Designing an antibody Fv against a Halovenus HTH domain-containing protein

The target is an HTH domain-containing protein from Halovenus, or possibly one domain of it: MSEHGRETTYGLEDVTAVFEAREDYAEPLTATEVADELGCSRRTALNKLHDLESETDLTSKTVGARSRVWWIPVHV

The starting Fv, with its heavy chain (HC) and light chain (LC) each numbered sequentially: VH: QVQLQESGPGLVAPSQSLSITCTVSGFSLTSHIVNWVRQPPGKGLEWLGMISPSGITIYNSALKSRLSISKDNSKSQVFLKMNSLHTDDTARYYCARQDDLRFDYWGQGTTVTVSS VL: DIVLTQSPASLSASVGETVTITCRASGNVNKNLAWYQQKQGKSPQLLVYYASNLADGVPSRFSGSGSGTQYSLKINSLQPDDFGSYYCQHLDDPPYTFGGGTKLEIK

The predicted pose of the binder on its target:
């Protein structure tokens, strides 16, 4: 778990696992990339990403006109 | 042509472990999720779990403590292992490819009987 | 976990009739719902995805509909080849559970 240390909301462990399966945990992913890994809709992935961001150190930003990416920050 | 084929032991004793192999062709295990589904005789379909392109697994919560799904991408094989078998685990076991929000290709299934 | 309740559990109908099978979800599945047909002794086959899209090769006498928690599969002009079991499945959020099935028998 991140520096926040608390259990994530039900079902959010799988989202964290998507990021932790990358060679680089800080690799930015779109909601579509997360959805493809979980087998869910983009809408479901987006909702989970927002929930995980609110509960952990998962970080996001908008890139380009309409894309958002998320990542787990590297911390020291 | 996408194909999936399950291969399993047929008959297994209670308390032993079940191992089933799903061999796929016509697609890469790095591009699609593969799901496992079982069907006891005369009963409905039960989702068991899945393995993602990057190797993430999600399991049916009632069975999670006994299930393990893994794969070998280079051999195009997905593996299901179930420990501590009960006679209630008697079923036809399927693997299915997931494309977007649908299971579009299914194997023909393999029957596993758990009996003394 | 989302529970899918299918109705009826079994159904007998004559060739040429129109039948409707329903699937109720315990929570909103946002049209992420598929229907499968399983003939005796065979693997399930996809009929409908995203609630209403027909899979390739499925006759137009099949149609799916619904939103939220309520979904239906309709079979117009029932043919002898249509008998078997029908299952709904949601793919909204894992676990990807199935309905209990509807057995359709042709009189």
């Amino acid at each position: 778990m991140s520096e926040h240390g608390r259990e994530t909301t039900y079902g959010l462990e799988d989202v964290t696992a998507v990021f932790e399966a990358r060679e680089d945990y800080a690799e930015p992913l779109t909601a579509t990339e997360v959805a493809d890994e979980l087998g869910c809709s983009r809408r479901t992935a987006l909702n989970k990403l927002h929930d995980l961001e609110s509960e952990t150190d998962l970080t996001s930003k908008t890139v380009g006109a309409r894309s958002r990416v998320w990542w787990i920050p590297v911390h020291v | 042509q996408v194909q999936l084929q399950e291969s399993g032991p047929g008959l297994v004793a209670p308390s032993q472990s079940l191992s089933i192999t799903c061999t796929v062709s016509g697609f890469s295990l790095t591009s699609h999720i593969v799901n496992w589904v079982r069907q006891p005789p005369g009963k409905g379909l039960e989702w068991l779990g899945m393995i993602s392109p990057s190797g993430i697994t999600i399991y049916n919560s009632a069975l999670k403590s006994r299930l393990s799904i893994s794969k070998d991408n280079s051999k195009s094989q997905v593996f299901l292992k179930m420990n501590s078998l009960h006679t209630d685990d008697t079923a036809r076991y399927y693997c299915a490819r997931q494309d977007d929000l649908r299971f579009d290709y299914w194997g023909q299934g393999t029957t596993v009987t758990v009996s003394s | 976990d989302i529970v899918l309740t299918q109705s009826p559990a079994s159904l007998s109908a004559s060739v040429g009739e129109t039948v409707t099978i329903t699937c109720r979800a315990s929570g909103n599945v946002n049209k992420n719902l598929a229907w499968y047909q399983q003939k005796q002794g065979k693997s399930p086959q996809l009929l409908v995805y995203y609630a209403s899209n027909l899979a390739d090769g499925v006759p137009s006498r099949f149609s799916g509909s619904g939103s939220g928690t309520q979904y239906s599969l309709k079979i117009n002009s029932l043919q002898p080849d249509d008998f078997g079991s029908y299952y709904c499945q949601h793919l909204d959020d894992p676990p990807y559970t199935f309905g209990g099935g509807t057995k359709l028998e042709i009189k």

All structures and changes in binding described here are computed predictions rather than experimental observations.

Design 1. HC I56→L leaves predicted affinity about level. In CDR-H2, isoleucine rests against A17 and V18 on a target helix, and leucine does the same. The two side chains are nonpolar and equal in size, which probably makes them interchangeable on this patch. Elsewhere, LC D93 loses its packing against target T44. The starting Fv remains the working design.

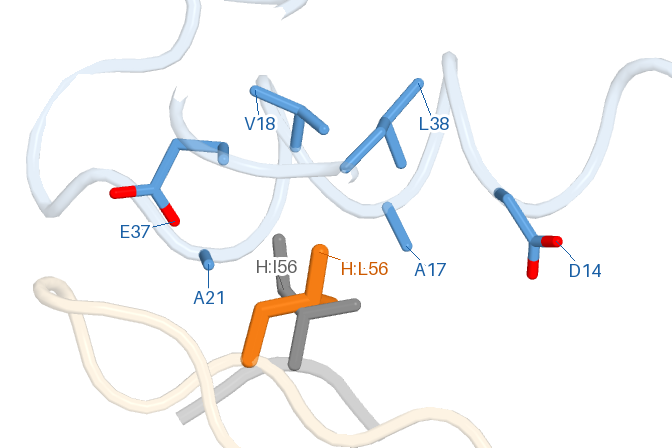
HC I56→L, with the old side chain in gray, the new one in orange, and target residues including A17 and V18 in blue. In every panel, a dashed line is a polar contact in that particular model; only those that persist from model to model count as bonds in the text.

Design 2. With HC Q98→W, predicted affinity rises. The CDR-H3 glutamine hydrogen-bonds to the backbone of target G39, whereas tryptophan lies against both D36 and G39. Glycine leaves the backbone exposed, and a broad, flat ring may cover that surface well. The light chain also adjusts: LC D92 gains hydrogen bonds with target S41 and LC D93 meets C40, while LC D92 loses its backbone bond to T44 and LC Y96 its bond to L38. The benefit may therefore extend beyond the ring's own contacts. HC W98 enters the working design.

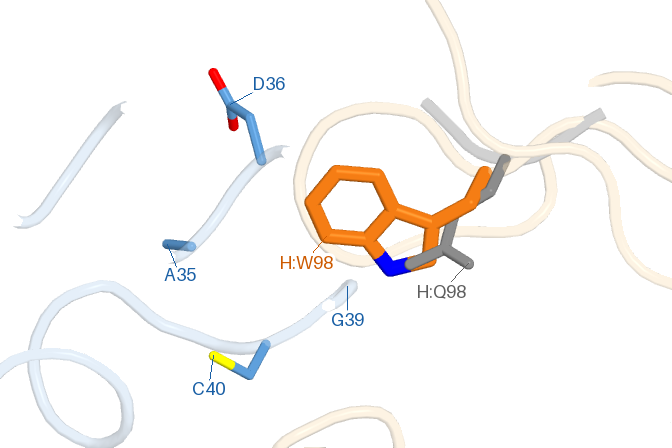
HC Q98→W beside target A35, D36, G39 and C40.

Design 3. HC P53→L brings a large predicted loss. Like proline, leucine touches target E37, and it even adds a backbone hydrogen bond there. However, the binder shifts, and its CDR-H2 neighbors HC S52 and S54 each lose a hydrogen bond to E37. Proline's rigid ring probably holds the loop in a shape that presents both serines to the glutamate. The working design keeps proline.

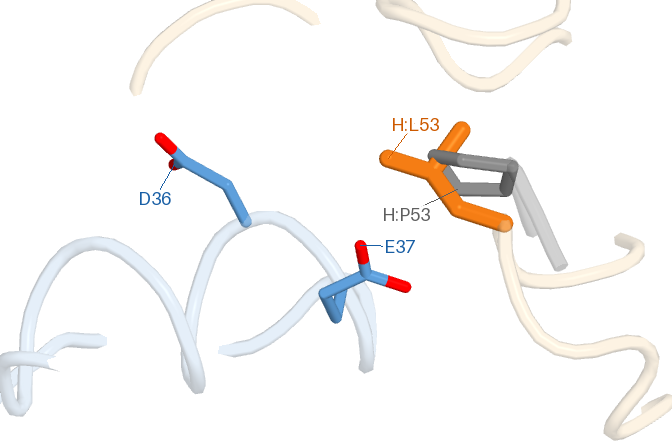
HC P53→L near target D36 and E37, with the old binder superimposed on the new pose.

Design 4. HC I56→Y makes a poorer predicted binder. Tyrosine touches target D14 and hydrogen-bonds to it, but gives up the nonpolar contacts with A17 and V18. Since leucine keeps those contacts and is tolerated, covering the hydrophobic patch seems to matter more than adding a polar bond beside it. Isoleucine stays.

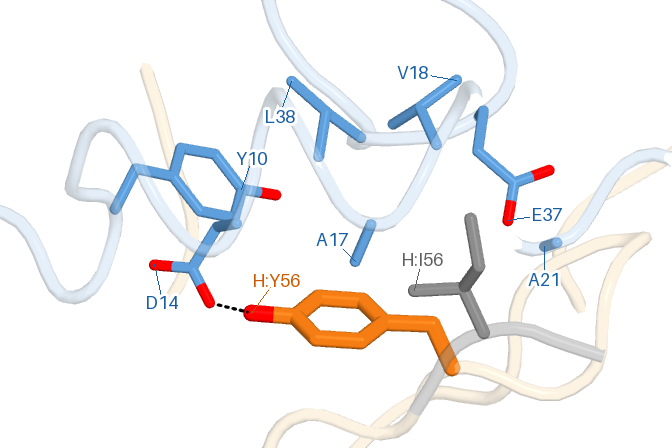
HC I56→Y with target residues including D14, A17 and V18.

Design 5. Predicted affinity falls with LC D92→Y. This CDR-L3 aspartate hydrogen-bonds to target S41 and T44 and also makes a backbone-to-backbone bond with S41. Tyrosine only grazes the area, suggesting that a bulky ring cannot stand in for a carboxylate facing two hydroxyl groups. LC N30 also loses its bond to target R43, and LC D93 its packing against C40 and T44. The replacement is dropped.

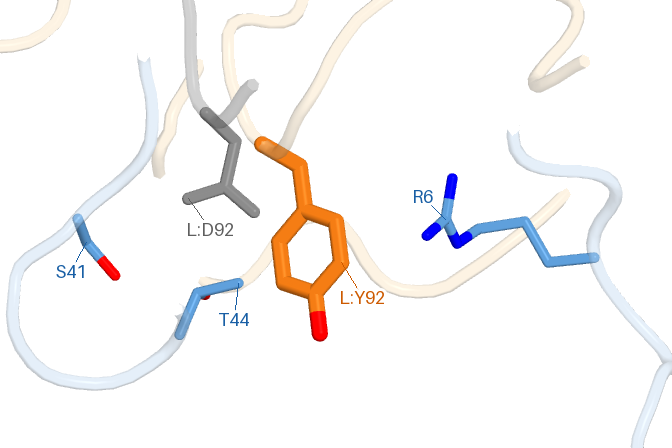
LC D92→Y near target R6, S41 and T44.

Design 6. LC D93→W makes little difference to predicted affinity. In CDR-L3, aspartate sits against target Y10, C40 and T44. Tryptophan leaves Y10, keeps the other two, reaches D14, V15, L38 and K48, and forms a backbone hydrogen bond with G39. The contacts do not explain why this wider footprint brings no benefit. The working design retains aspartate.

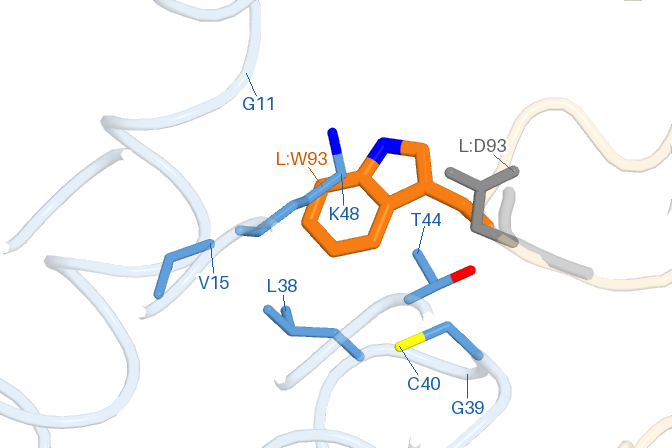
LC D93→W among target residues including V15, L38, C40, T44 and K48.

Design 7. With HC I33→R, predicted affinity falls sharply. The CDR-H1 isoleucine makes only glancing contact with the target stretch from D36 to G39, and with arginine the binder cannot be placed reliably at all. A positive charge might seem suited to the acidic D36 and E37, but there may be no room for a long, charged side chain. Without a dependable structure, that remains conjecture. Isoleucine is kept.

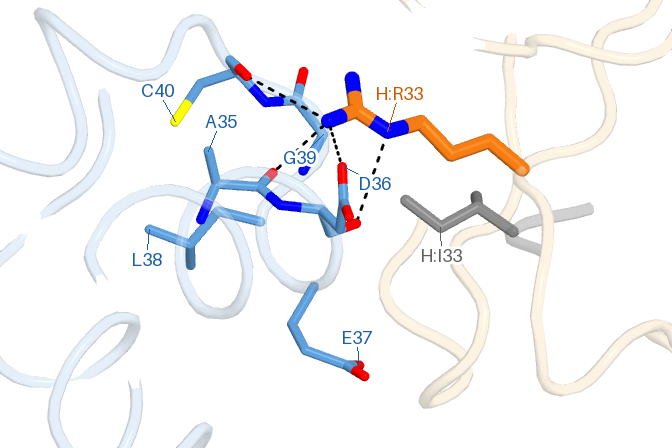
HC I33→R beside the target stretch from A35 to C40.

Design 8. HC S52→P gives a much poorer predicted binder. Serine in CDR-H2 touches target E37 and hydrogen-bonds to it, while the proline variant yields no trustworthy arrangement of the complex. Proline has neither a hydroxyl nor a backbone NH to donate, and it restricts the backbone, so it probably removes the bond and distorts the loop as well. Serine stays in the working design.

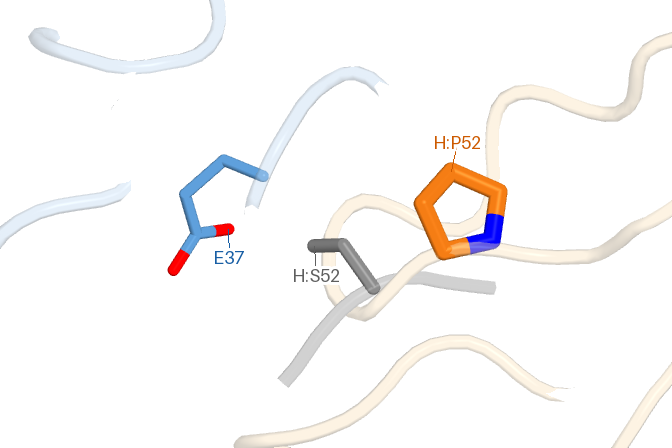
HC S52→P next to target E37.

Design 9. A large predicted loss follows LC D92→W. Aspartate has well-defined hydrogen bonds to target S41 and T44, but with tryptophan the binder's position becomes uncertain. Together with the tyrosine result, this suggests that large aromatic groups fit this polar site badly. The working design is unchanged.

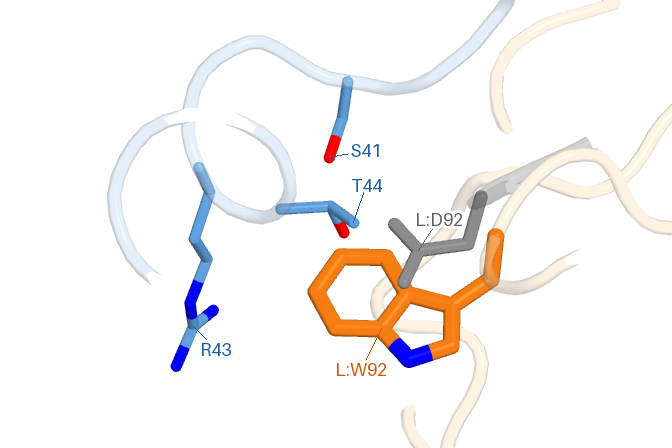
LC D92→W overlaid on the earlier design's pose, with target S41, R43 and T44.

Design 10. LC D92→K lowers predicted affinity. Lysine loses aspartate's hydrogen bonds and merely brushes target G39, C40, S41 and T44. The binder moves, and LC N30 and D93 lose the same contacts as in design 5. Lysine's amine cannot accept hydrogen bonds as a carboxylate does, and nearby target R43 may repel its charge. Lysine is not carried forward.

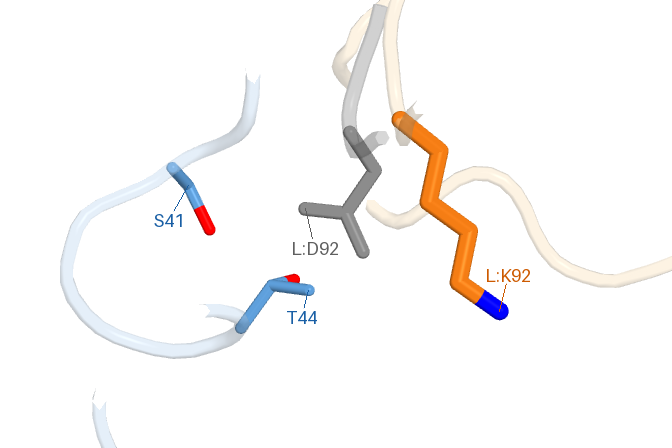
LC D92→K beside target S41 and T44.

Design 11. HC I33→H causes a steep fall in predicted affinity. Where isoleucine hardly meets the target, histidine lies against G39 and hydrogen-bonds to the backbone of D36, E37 and G39. Other contacts appear too, including a salt bridge from HC K64 to target E13. Yet HC P53 comes away from target E37, LC D92 loses its backbone bond with S41, and LC D93 leaves C40. As with arginine, a larger polar group here may disturb the surrounding fit by more than any new bonds repay. Isoleucine remains.

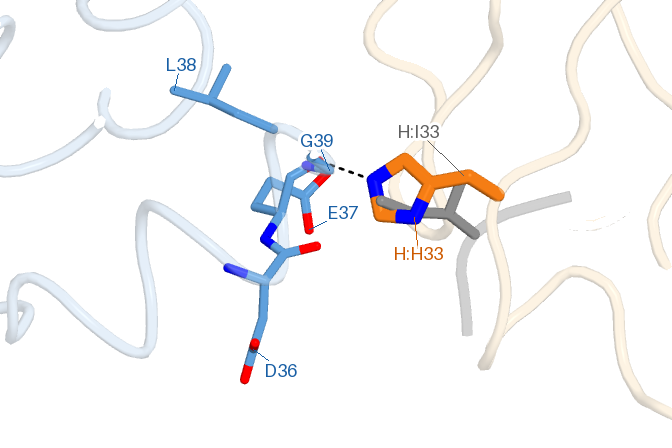
HC I33→H with target D36, E37, L38 and G39.

Design 12. LC D92→E yields a predicted gain. Glutamate preserves aspartate's hydrogen bonds to target S41 and T44, including the backbone pairing with S41, although LC N30 loses its bond to R43. Unlike tyrosine, tryptophan and lysine, it keeps the carboxylate. Its extra methylene may let that group sit more comfortably, but the contacts alone do not account for the gain. LC E92 joins HC W98 in the working design.

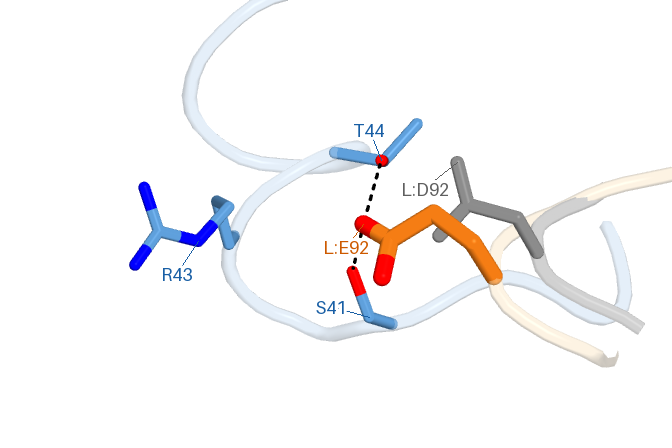
LC D92→E beside target S41, R43 and T44.

Design 13. The LC D93→V variant is a poorer predicted binder. Valine touches target Y10 and C40 just as aspartate now does, while HC M50 loses contact with L38. Removing the charge is unlikely to be the whole reason, because tryptophan is tolerated here in design 6. The local contacts leave the cause unclear, and aspartate is retained.

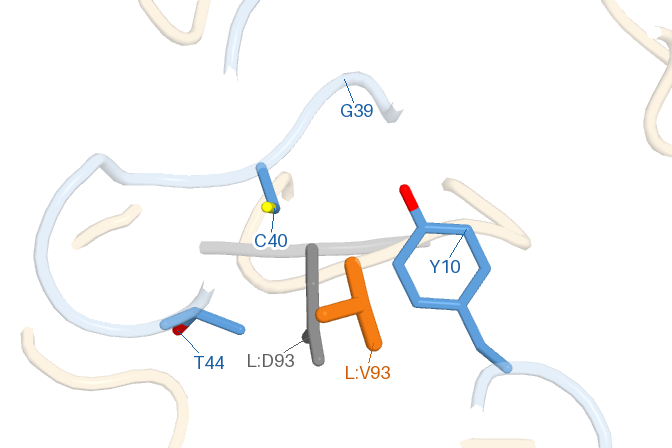
LC D93→V near target Y10, G39, C40 and T44.

Design 14. HC I56→Y, now in the presence of LC E92, produces a large predicted loss. Tyrosine again hydrogen-bonds to target D14. This time it keeps contact with A17, but it still gives up V18, and HC M50 comes away from target L38. Both tyrosine designs thus point to a preference for an aliphatic side chain that covers A17 and V18 together. The working design keeps isoleucine.

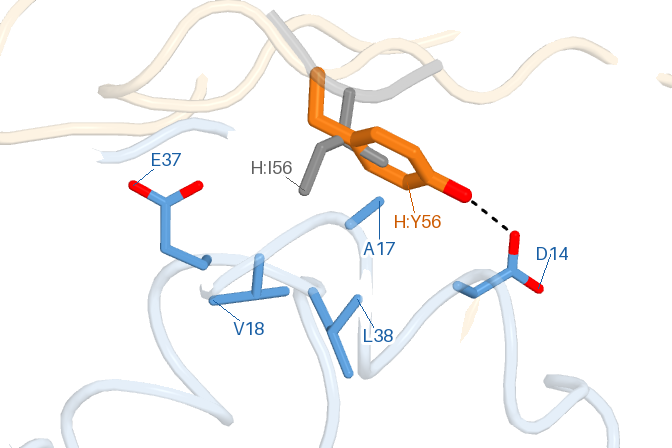
HC I56→Y among target D14, A17, V18, E37 and L38.

Design 15. LC N30→Y makes a better predicted binder. In the working design, this CDR-L1 asparagine touches target R43 without hydrogen-bonding to it. Tyrosine also lies against R43, and its ring may offer a broader surface or a cation–π interaction. Further away, HC W47 and I58 gain contact with target T9, and LC D93 hydrogen-bonds to Y10, all of which may contribute. LC Y30 is carried forward.

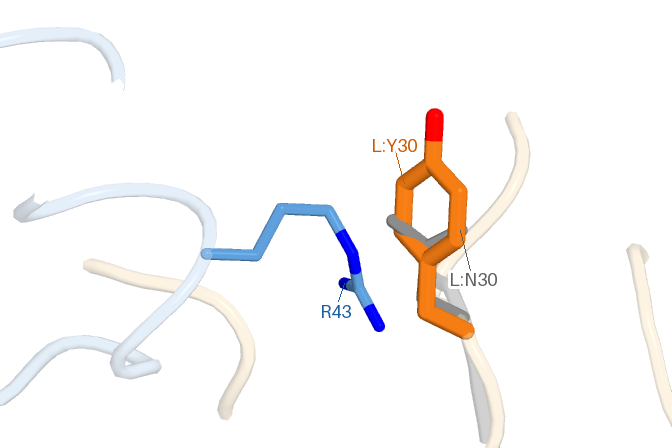
LC N30→Y next to target R43.

Design 16. Predicted affinity falls with LC N32→E. The CDR-L1 asparagine only skims target S41, whereas glutamate forms a salt bridge with R43, and LC D93 gains another with K48. Meanwhile, HC W47 loses target T9, and HC I58 trades T9 and Y10 for D14. Charged groups must shed water to pair, so the new bridges may return too little to offset the lost packing. Asparagine stays.

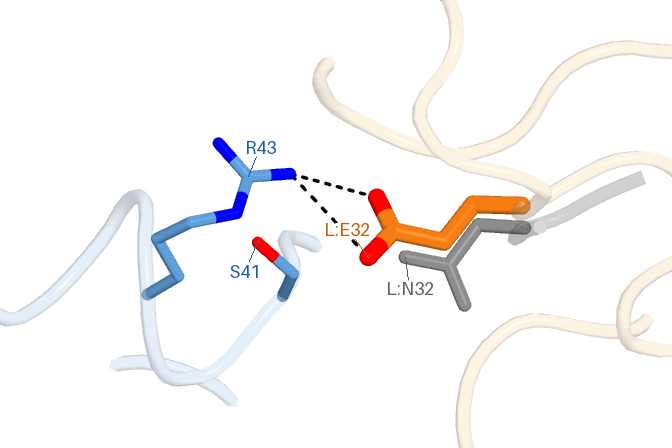
LC N32→E near target S41 and R43.

The best design overall is design 15, which carries HC Q98→W + LC D92→E + LC N30→Y and is a far better predicted binder than the starting Fv.

Its sequence: VH: QVQLQESGPGLVAPSQSLSITCTVSGFSLTSHIVNWVRQPPGKGLEWLGMISPSGITIYNSALKSRLSISKDNSKSQVFLKMNSLHTDDTARYYCARWDDLRFDYWGQGTTVTVSS VL: DIVLTQSPASLSASVGETVTITCRASGNVYKNLAWYQQKQGKSPQLLVYYASNLADGVPSRFSGSGSGTQYSLKINSLQPDDFGSYYCQHLEDPPYTFGGGTKLEIK

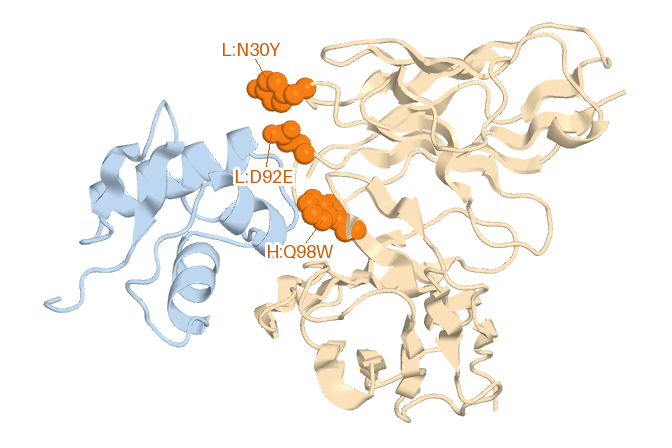
The whole final complex, with the target in pale blue, the binder in pale orange, and side chains that differ from the start as orange spheres.

The predictions favor a binder that grips the target from D36 to T44, across a short loop and the helices on either side. On the heavy chain, this calls for small hydrogen-bond donors at HC S52 and S54 facing target E37, with rigid HC P53 between them. A broad aromatic ring at HC 98 suits target D36 and G39, and isoleucine or leucine at HC 56 suits the neighboring A17 and V18 patch. HC M50, HC L101 and LC Y96 also contact the central stretch, though no replacements test them.

On the light chain, the predictions favor a carboxylate at LC 92, preferably glutamate, which in the final complex hydrogen-bonds to target S41 and T44 and forms a salt bridge with R43. They also favor tyrosine at LC 30 against that arginine. LC 93 accommodates aspartate or tryptophan better than valine.

The predictions argue against arginine or histidine at HC 33, proline at HC 52, leucine at HC 53, tyrosine at HC 56, glutamate at LC 32, and aromatic or positive side chains at LC 92. On this target, a new hydrogen bond or salt bridge tends not to raise predicted affinity when it displaces established packing.